# Substitutions in an antibody Fv against a bacterial DUF3782 protein

The target was a bacterial DUF3782 domain-containing protein, possibly just one domain of it. The site combined an N-terminal loop and strand, neighbouring hydrophobic strands, and flanking loops.

Target sequence: MVVNGKEAIAIEVKSKLSQDDVDEHLERLGKFKRLLPRYQSFNLLGAVAAMVIPGDVARYAYRKGLFVIAQSGEDLVILNDGKFKPQAW

Starting Fv: VH: QVQLVESGPGLVQPSQSLSITCTVSGFNIQLYYSHWVRQSPGKGLEWLGVILVSGSTNYNAAFISRLSITKDNSKSQVFFKMNSLQPNDTAVYYCDRRHLLMPTAVYWGQGTLVTVSA VL: DVLMTQSPLSLPVSLGDQASISCRSSQTLLDVDGDNYLEWYLQKPGQSPKLLIYKGSNLYYGVPDRFSGSGSGTDFTLKISRVEAEDLGVYYCFQSLHSTDTFGGGTKLEIK

Co-folded model of the target and the binder:
């Protein structure tokens, strides 16, 4: 969980991302504010991050409104293009 | 080679609208949020508003009726619009860029002077 | 709105002196995660503000370690252990926890 005082981002991190990982993260995002009421006033964003992200899984996560972050060595790369519109939870 | 440039009109007549574009080169602004700040002559820094990563905005209450901040991530641009300008709105206007995940990624523009004729 | 009060308004020093600047907020800046949303900026004449300290006590990248930030909640202090000529200018505190953000009124650090 990363926050800037007004909005928060919940990041699911895996070595290799599967569609099941994405679905489980989406379910947790849907419950997040109910389970942690102290974040009720925040805009909640979601992301998935992994070293290996199959193309179909990346597209699925994109369509669900998640940021998709790949690790390349020591660098992090955001795979979403400029047309991406994140889902708020 | 990150560059952040505010582009505005310079001189504005009373009651007209101010539009400033904050353009970023050298990086994708997907995970950035931007504050807008001004400094009137002889005064300190005054926060005007913020556009968040989510696209949500918060505005200084004194400006909320006449201020609009929007963005276009595909163009790496943030847009600032303020209506009904008066001479006391004369100031240097700044935008900044802040990364949601990396607190060390904070960038300020040079500022653009906007003068509202008396 | 959160009122941010800085003191002193002007701080004359000799080079090499220690300097201390206070910032008080009318509401807590400590969030639910235990972070203080308080920043310190230096603005030199004709320049944009430059970030020195974030989250109350963390040095921003490239800032000399003669700068330090302390405090929590409503009372914060910026210290400079040995003032150098490049440190002169106006210092601002800034809060970003609440729905509207607020700068302090500024403290001018100047040579005696």
């Amino acid at each position: 969980m990363v926050v800037n005082g007004k909005e928060a981002i919940a990041i699911e991190v895996k070595s290799k991302l599967s569609q099941d990982d994405v679905d489980e993260h989406l379910e947790r995002l849907g419950k997040f504010k109910r389970l942690l009421p102290r974040y009720q006033s925040f805009n909640l964003l979601g992301a998935v991050a992994a070293m290996v992200i199959p193309g179909d899984v990346a597209r699925y996560a994109y369509r669900k409104g998640l940021f998709v972050i790949a690790q390349s060595g020591e660098d992090l790369v955001i795979l979403n293009d400029g047309k991406f519109k994140p889902q708020a939870w | 080679q990150v560059q952040l440039v505010e582009s505005g009109p310079g001189l504005v007549q009373p009651s007209q609208s101010l539009s400033i574009t904050c353009t970023v080169s050298g990086f994708n602004i997907q995970l950035y949020y931007s504050h807008w700040v001004r400094q009137s002559p002889g005064k300190g820094l005054e926060w005007l508003g913020v556009i968040l990563v989510s696209g949500s905005t918060n505005y200084n209450a004194a400006f909320i009726s006449r201020l609009s901040i929007t963005k276009d991530n595909s163009k790496s641009q943030v847009f600032f619009k303020m209506n009904s300008l008066q001479p006391n709105d004369t100031a240097v206007y700044y935008c900044d860029r802040r990364h949601l995940l990396m607190p060390t990624a904070v960038y300020w523009g040079q500022g653009t002077l906007v003068t509202v004729s008396a | 709105d959160v009122l941010m009060t800085q003191s002193p308004l002007s701080l004359p020093v000799s080079l090499g002196d220690q300097a201390s600047i206070s910032c008080r907020s009318s509401q807590t800046l400590l969030d639910v995660d235990g972070d203080n949303y308080l920043e310190w900026y230096l603005q030199k004449p004709g320049q944009s503000p430059k970030l020195l300290i974030y989250k109350g006590s963390n040095l921003y990248y490239g800032v000399p370690d003669r700068f330090s930030g302390s405090g929590s909640g409503t009372d914060f202090t910026l210290k400079i252990s040995r003032v150098e000529a490049e440190d002169l200018g106006v210092y601002y505190c800034f809060q970003s926890l609440h729905s509207t953000d607020t700068f302090g009124g500024g403290t001018k650090l100047e040579i005696k």

All structures and binding effects here were computed, not measured. Binder residues carry HC (heavy chain) or LC (light chain), and unprefixed residues are the target's. Numbering runs sequentially along each chain. Each variant was built on, and compared with, the best design so far, called the incumbent.

## The CDRs around the N-terminal strand

The first variant combined HC V50L, S56V and L100G with LC L97I. HC Val50 had packed on Lys6, HC Ser56 had hydrogen-bonded to Asn43, HC Leu100 had touched Asn4 and Ile9, and LC Leu97 had grazed Gly5. Afterwards the Fv was predicted to hold the target more loosely. No reliable pose emerged, although glycine would necessarily give up leucine's packing.

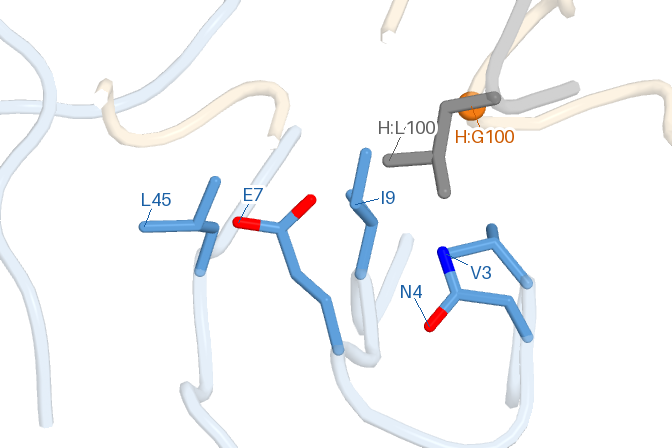
HC L100G near Asn4 and Ile9, with the old side chain gray, the new one orange and target residues blue. The close-ups each come from a single predicted structure, whose polar contacts are dashed; only those that persist from model to model count as bonds in the text.

HC L52Y and LC H98K replaced a CDR-H2 leucine lying against Lys6 and Glu7 and a CDR-L3 histidine whose backbone bonded to Lys6. The pair was predicted to reduce affinity sharply. The pose was again uncertain; crowding by tyrosine or repulsion between lysines could have contributed.

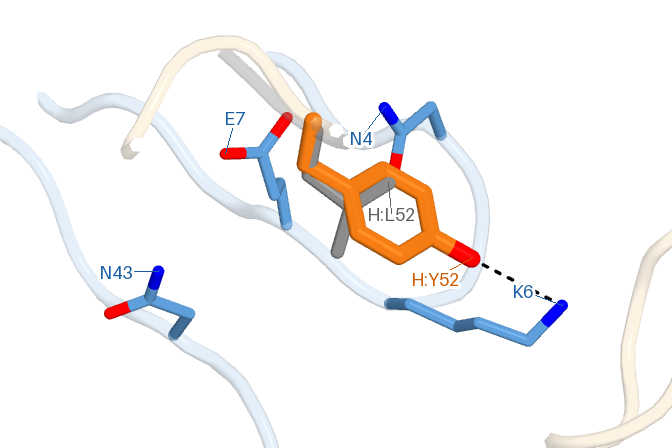
HC L52Y beside Lys6 and Glu7.

HC N58H and L100M changed an asparagine on Lys6 and the CDR-H3 leucine on Asn4 and Ile9. The model suggested higher affinity, and this became the incumbent. HC His58 stayed on Lys6, while HC Met100 reached Val2, Val3, Asn4, Glu7, Ala8 and Ile9. Flexible, unbranched methionine plausibly fitted this stretch better, though neither substitution was tested alone.

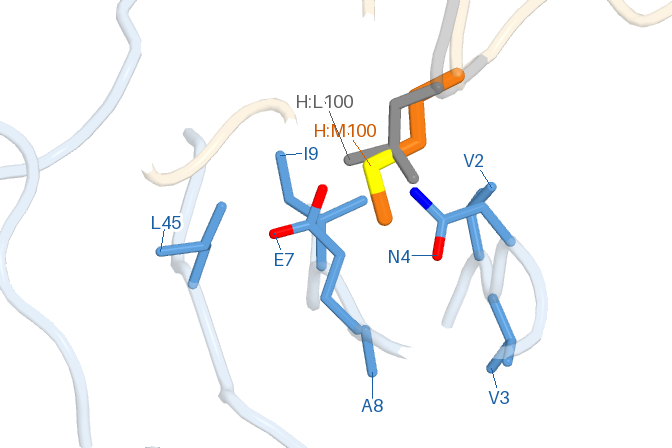
HC L100M among Val2, Val3, Asn4, Glu7, Ala8 and Ile9.

HC Y33I and S56P altered a CDR-H1 tyrosine on Asn4 and a serine now barely reaching Asn43. The modelled grip was much looser. Both positions kept similar contacts, but HC Val50 left Lys6 and CDR-H1 lost contacts with Asn80 and Phe84. Proline's backbone constraint or the missing ring may have shifted the loops.

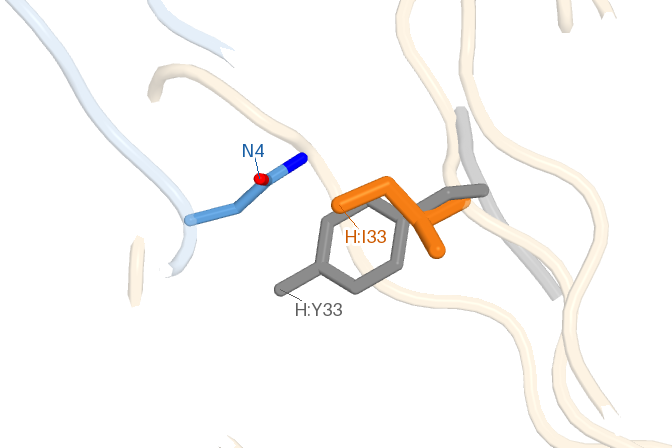
HC Y33I next to Asn4.

HC M100L and L101V removed the broadly packed methionine and shortened a leucine touching Val2 and Ile11. They were predicted to cut affinity greatly. HC Leu100 reached only Asn4 and Ile9, and HC Val101 only Ile11, suggesting that CDR-H3 needed length to cover this surface.

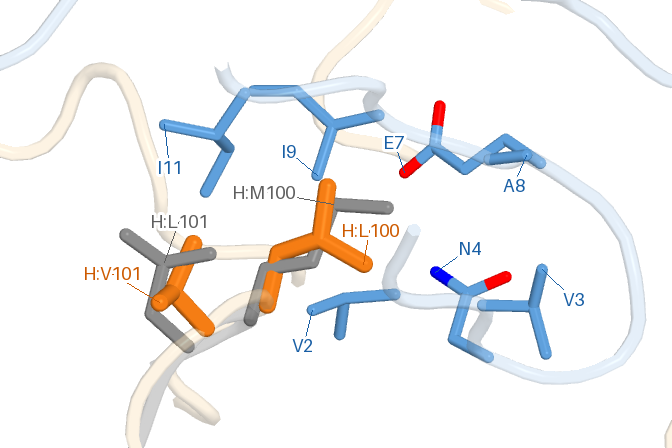
HC M100L and L101V near Val2, Asn4, Ile9 and Ile11.

Next came HC L31M, V50Q and H58Y with LC S99W. HC Leu31 had packed on Phe67 and Ile78, while the other three had touched Lys6, the serine only faintly. The model put affinity lower. HC Met31 and Tyr58 kept their partners, and HC Gln50 and the LC Trp99 backbone bonded to Lys6. However, HC Ser54 lost its bond to Asn43 and HC Met100 left Asn4, which perhaps outweighed those gains.

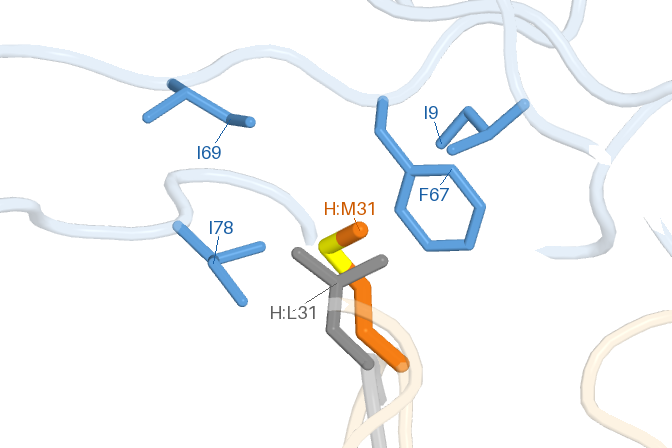
HC L31M beside Phe67 and Ile78.

## CDR-L1, CDR-H3 and the Lys6 surroundings

HC H58L and M100Y were joined by LC Y37H and L97W. Besides the histidine on Lys6 and the methionine along the strand, this replaced a tyrosine that bonded to Val3's backbone and packed on Asn4 and Gly5, and a leucine grazing Gly5 and Lys6. The predicted hold was far weaker. HC Tyr100 bonded to Asn4 and Glu7 but covered less surface, LC His37 barely made contact, and HC Val50 and Leu52 left Lys6. Lost packing probably mattered more than LC Trp97 settling on Asn4 and Gly5.

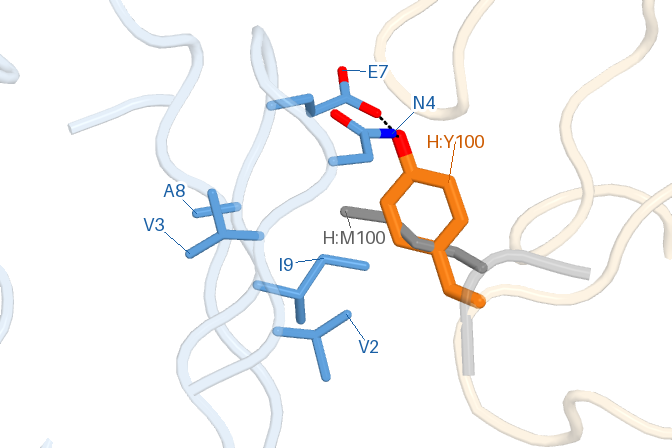
HC M100Y near Asn4, Glu7 and Ile9.

LC D33Q and Y37F, both in CDR-L1, changed an aspartate bonded to Tyr39 and that same tyrosine beside Val3. They were predicted to enhance affinity and were carried forward. LC Gln33 bonded to Met1's backbone and packed on Val3 and Tyr39, while LC Phe37 packed on Val3, Asn4 and Gly5. Better nonpolar coverage apparently compensated for the missing hydroxyl.

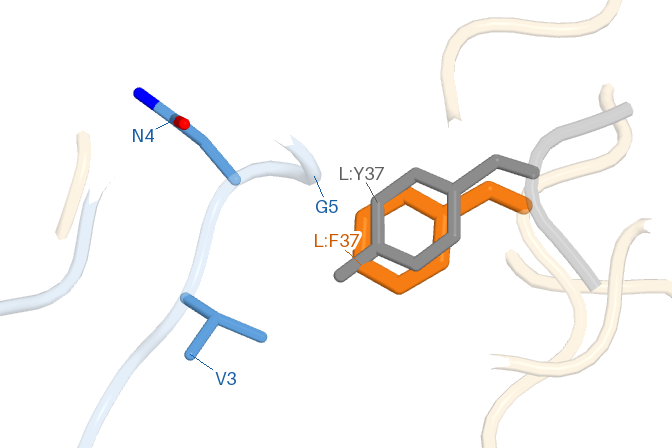
LC Y37F against Val3, Asn4 and Gly5.

HC H58E and M102V replaced the histidine on Lys6 and a methionine with no steady contact. Computed affinity fell. HC Glu58 formed a salt bridge with Lys6, but LC His98 lost its backbone bond there and HC Met100 left Val2. With LC Asp101 paired to that lysine from the start, another acid may have added little.

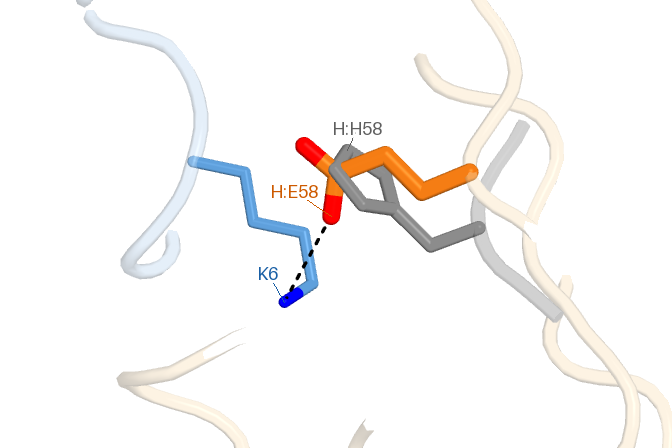
HC H58E beside Lys6.

HC L52R and LC Q33L swapped out the leucine on Lys6 and Glu7 and the glutamine contacting Met1, Val3 and Tyr39. The Fv was expected to bind much more loosely. Without a dependable pose, explanations stayed speculative: arginine would put positive charge near Lys6, and leucine could not make glutamine's side-chain hydrogen bonds.

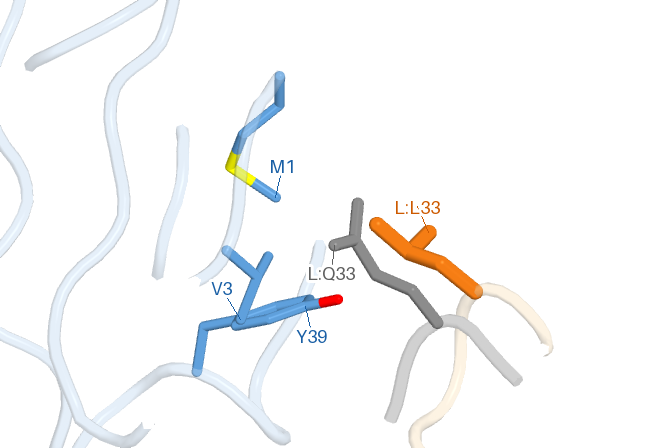
LC Q33L near Met1, Val3 and Tyr39.

HC L101I and LC S99D changed the leucine on Val2 and Ile11 and the serine grazing Lys6. They were predicted to leave affinity about the same, and the incumbent stayed. HC Ile101 kept only Ile11, so its Val2 contact seemed dispensable. LC Asp99 still barely reached Lys6.

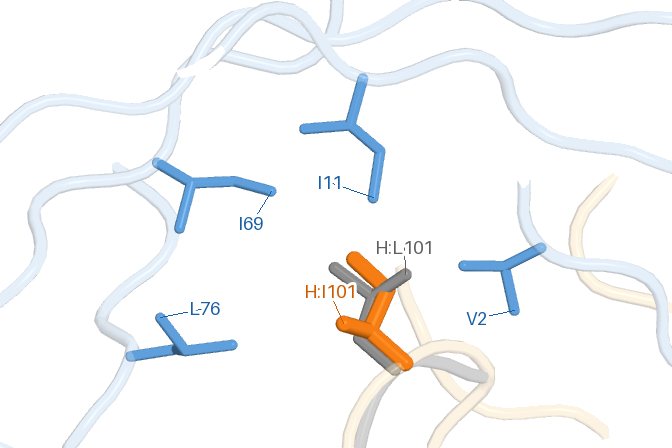
HC L101I near Val2 and Ile11.

HC V50T and V53A came with LC S96A and S99R. HC Val53 had packed on Glu7, Leu45 and Phe67 and bonded to Glu7 through its backbone; the others had contacted Lys6. The model suggested far lower affinity. Both alanines kept their backbone bonds, but HC Ala53 lost its packing, HC Thr50 lost steady contact, and LC Arg99 only brushed Lys6. Stripping hydrophobic contact from CDR-H2 was a likely cause.

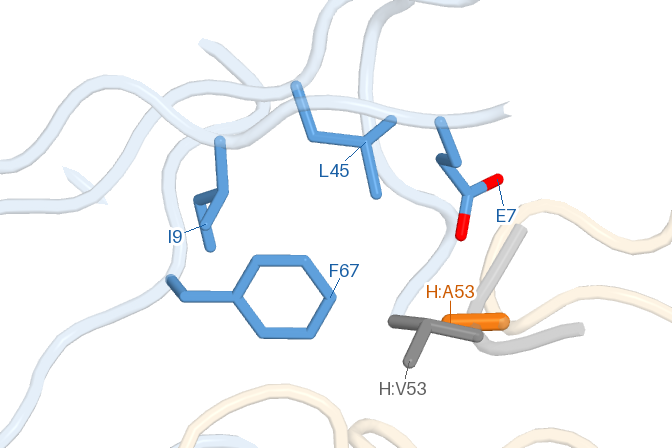
HC V53A near Glu7, Leu45 and Phe67.

HC H58Y and LC V32L enlarged the histidine on Lys6 and a valine on Tyr39 and Phe42. The predicted grip was about as tight as the incumbent's, and neither was kept. HC Tyr58 stayed on Lys6, and LC Leu32 traded Phe42 for Arg38, apparently an even exchange.

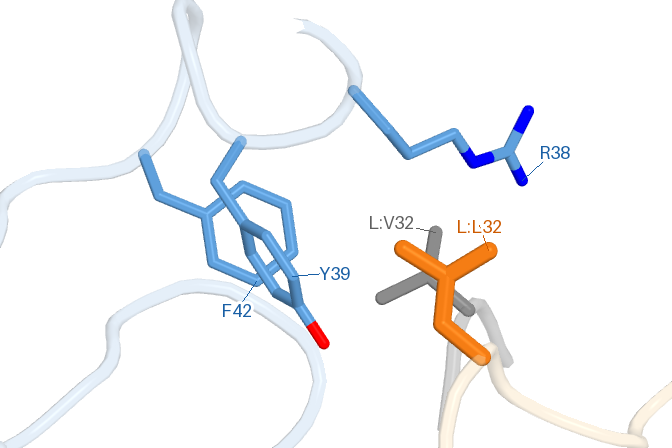
LC V32L among Arg38, Tyr39 and Phe42.

HC L52Y returned with LC S96A, replacing the leucine on Lys6 and Glu7 and a serine backbone-bonded to Lys6. This was predicted to reduce affinity severely. HC Tyr52 packed on Asn4 and Glu7, while it, HC Val50 and LC Ala96 all lost Lys6. Since that alanine had kept its bond in an earlier variant, the bulky tyrosine was the likelier disruptor.

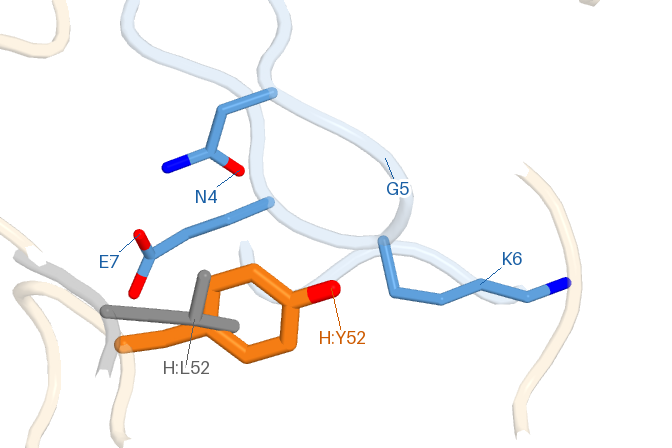
HC L52Y near Asn4, Lys6 and Glu7.

HC M100F and LC Q33D altered the methionine along the strand and the glutamine on Met1, Val3 and Tyr39. Modelled affinity dropped. HC Phe100 matched methionine's partners, whereas LC Asp33 exchanged Met1 and Val3 for a salt bridge with Arg38 and a bond to Tyr39. Losing the N-terminal contacts may have hurt, though a poorer fit by the rigid ring was also possible.

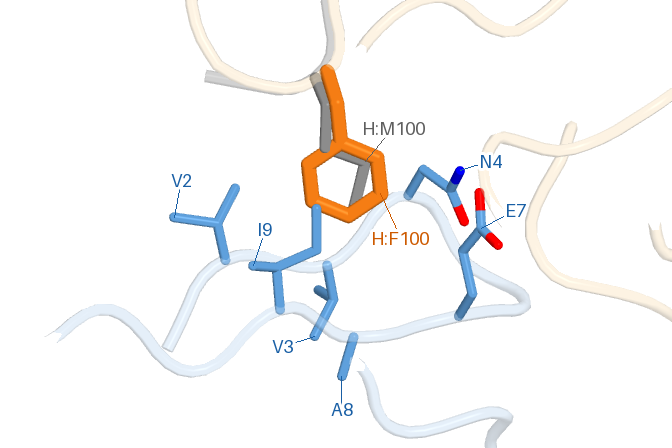
HC M100F along Val2, Val3, Asn4, Glu7, Ala8 and Ile9.

## CDR-H1 and the Phe67–Ile78 patch

HC Q30I, L52T and H58L were combined with LC F37L. HC Gln30 had packed on Ile78 and bonded to the Asn80 and Asp81 backbones, HC Leu52 and His58 had flanked Lys6, and LC Phe37 had covered Val3 through Gly5. The computed hold was looser. HC Ile30 gained Phe67 and HC Leu58 kept Lys6, but HC Thr52 left Lys6 while bonding to Glu7, and LC Leu37 barely made contact. Thinner N-terminal packing probably dominated.

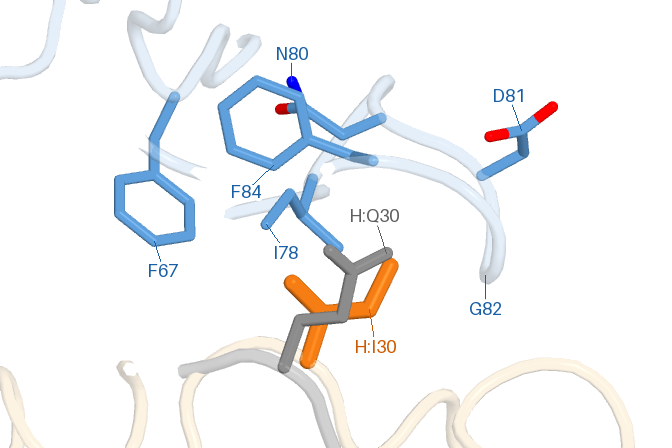
HC Q30I near Phe67, Ile78, Asn80 and Asp81.

HC Q30V and A105L accompanied HC L101I and LC S99D. The glutamine had contacted Ile78, Asn80 and Asp81, the alanine nothing steadily, the leucine Val2 and Ile11, and the serine Lys6 faintly. The set was predicted to enhance affinity and became the incumbent. HC Val30 packed on Phe67, HC Asn28 bonded to Asn80's backbone, and HC Ile101 kept Ile11. Because HC L101I with LC S99D had been neutral, the gain likely came from HC Val30's hydrophobic contact or an indirect effect of HC Leu105, which made no steady contact.

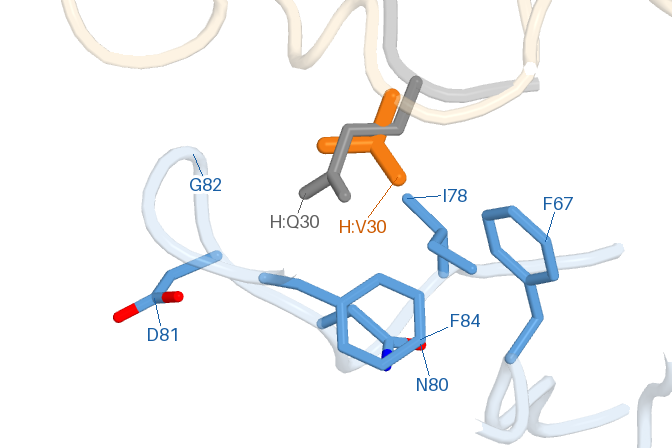
HC Q30V near Phe67 and Ile78.

HC N28D and V30H replaced that asparagine, on Ile78 and Asn80, and the valine on Phe67. The model suggested much lower affinity. HC His30 packed on Phe67 and Ile78 and bonded to Asp81's backbone, but HC Asp28 kept only Ile78. Aspartate lacks asparagine's hydrogen-bond donor and might have been repelled by Asp81, though histidine could have shared the blame.

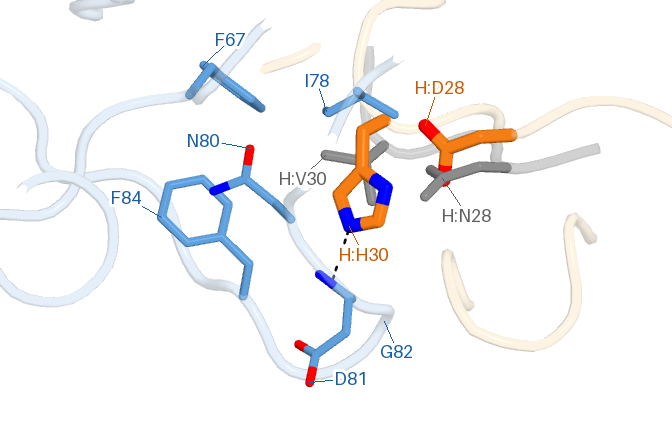
HC V30H and N28D near Phe67, Ile78, Asn80 and Asp81.

## The whole interface

The best design carried HC Q30V, N58H, L100M, L101I and A105L with LC D33Q, Y37F and S99D. It was predicted to bind far better than the starting Fv, with a confidently modelled interface.

Final Fv: VH: QVQLVESGPGLVQPSQSLSITCTVSGFNIVLYYSHWVRQSPGKGLEWLGVILVSGSTHYNAAFISRLSITKDNSKSQVFFKMNSLQPNDTAVYYCDRRHMIMPTLVYWGQGTLVTVSA VL: DVLMTQSPLSLPVSLGDQASISCRSSQTLLDVQGDNFLEWYLQKPGQSPKLLIYKGSNLYYGVPDRFSGSGSGTDFTLKISRVEAEDLGVYYCFQSLHDTDTFGGGTKLEIK

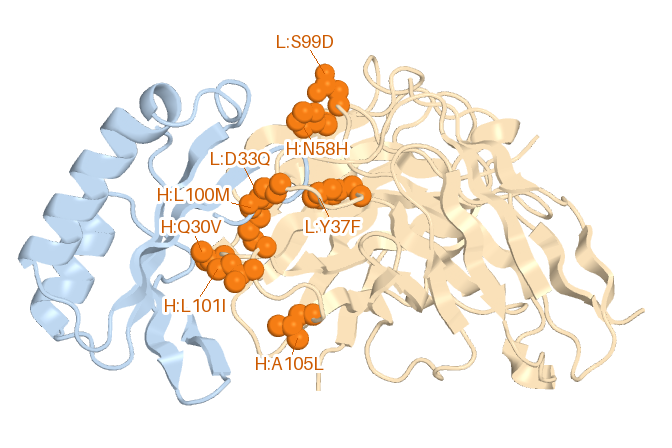
The final complex, with the target pale blue, the binder pale orange and side chains that differ from the start as orange spheres.

The predictions favored close packing along the target's N-terminal loop and strand: flexible methionine at HC 100, leucine or isoleucine at HC 101 against Ile11, glutamine at LC 33 reaching Met1, and phenylalanine at LC 37. They favored enclosing Lys6 with HC Val50, HC Leu52 and a ring at HC 58, supported by the LC Ser96 and His98 backbones and the LC Asp101 salt bridge. HC Ser54 supplied bonds to Glu7 and Asn43, and aliphatic side chains at HC 30, 31 and 53 suited the patch formed by Leu45, Phe67, Ile69 and Ile78, with neutral HC Asn28 at its edge.

Since substitutions always came in groups, the warnings remain inferences. The predictions disfavored replacing HC Leu52, shrinking HC 53 or 100, losing the six-membered ring at LC 37, and trading established packing for extra hydrogen bonds or salt bridges.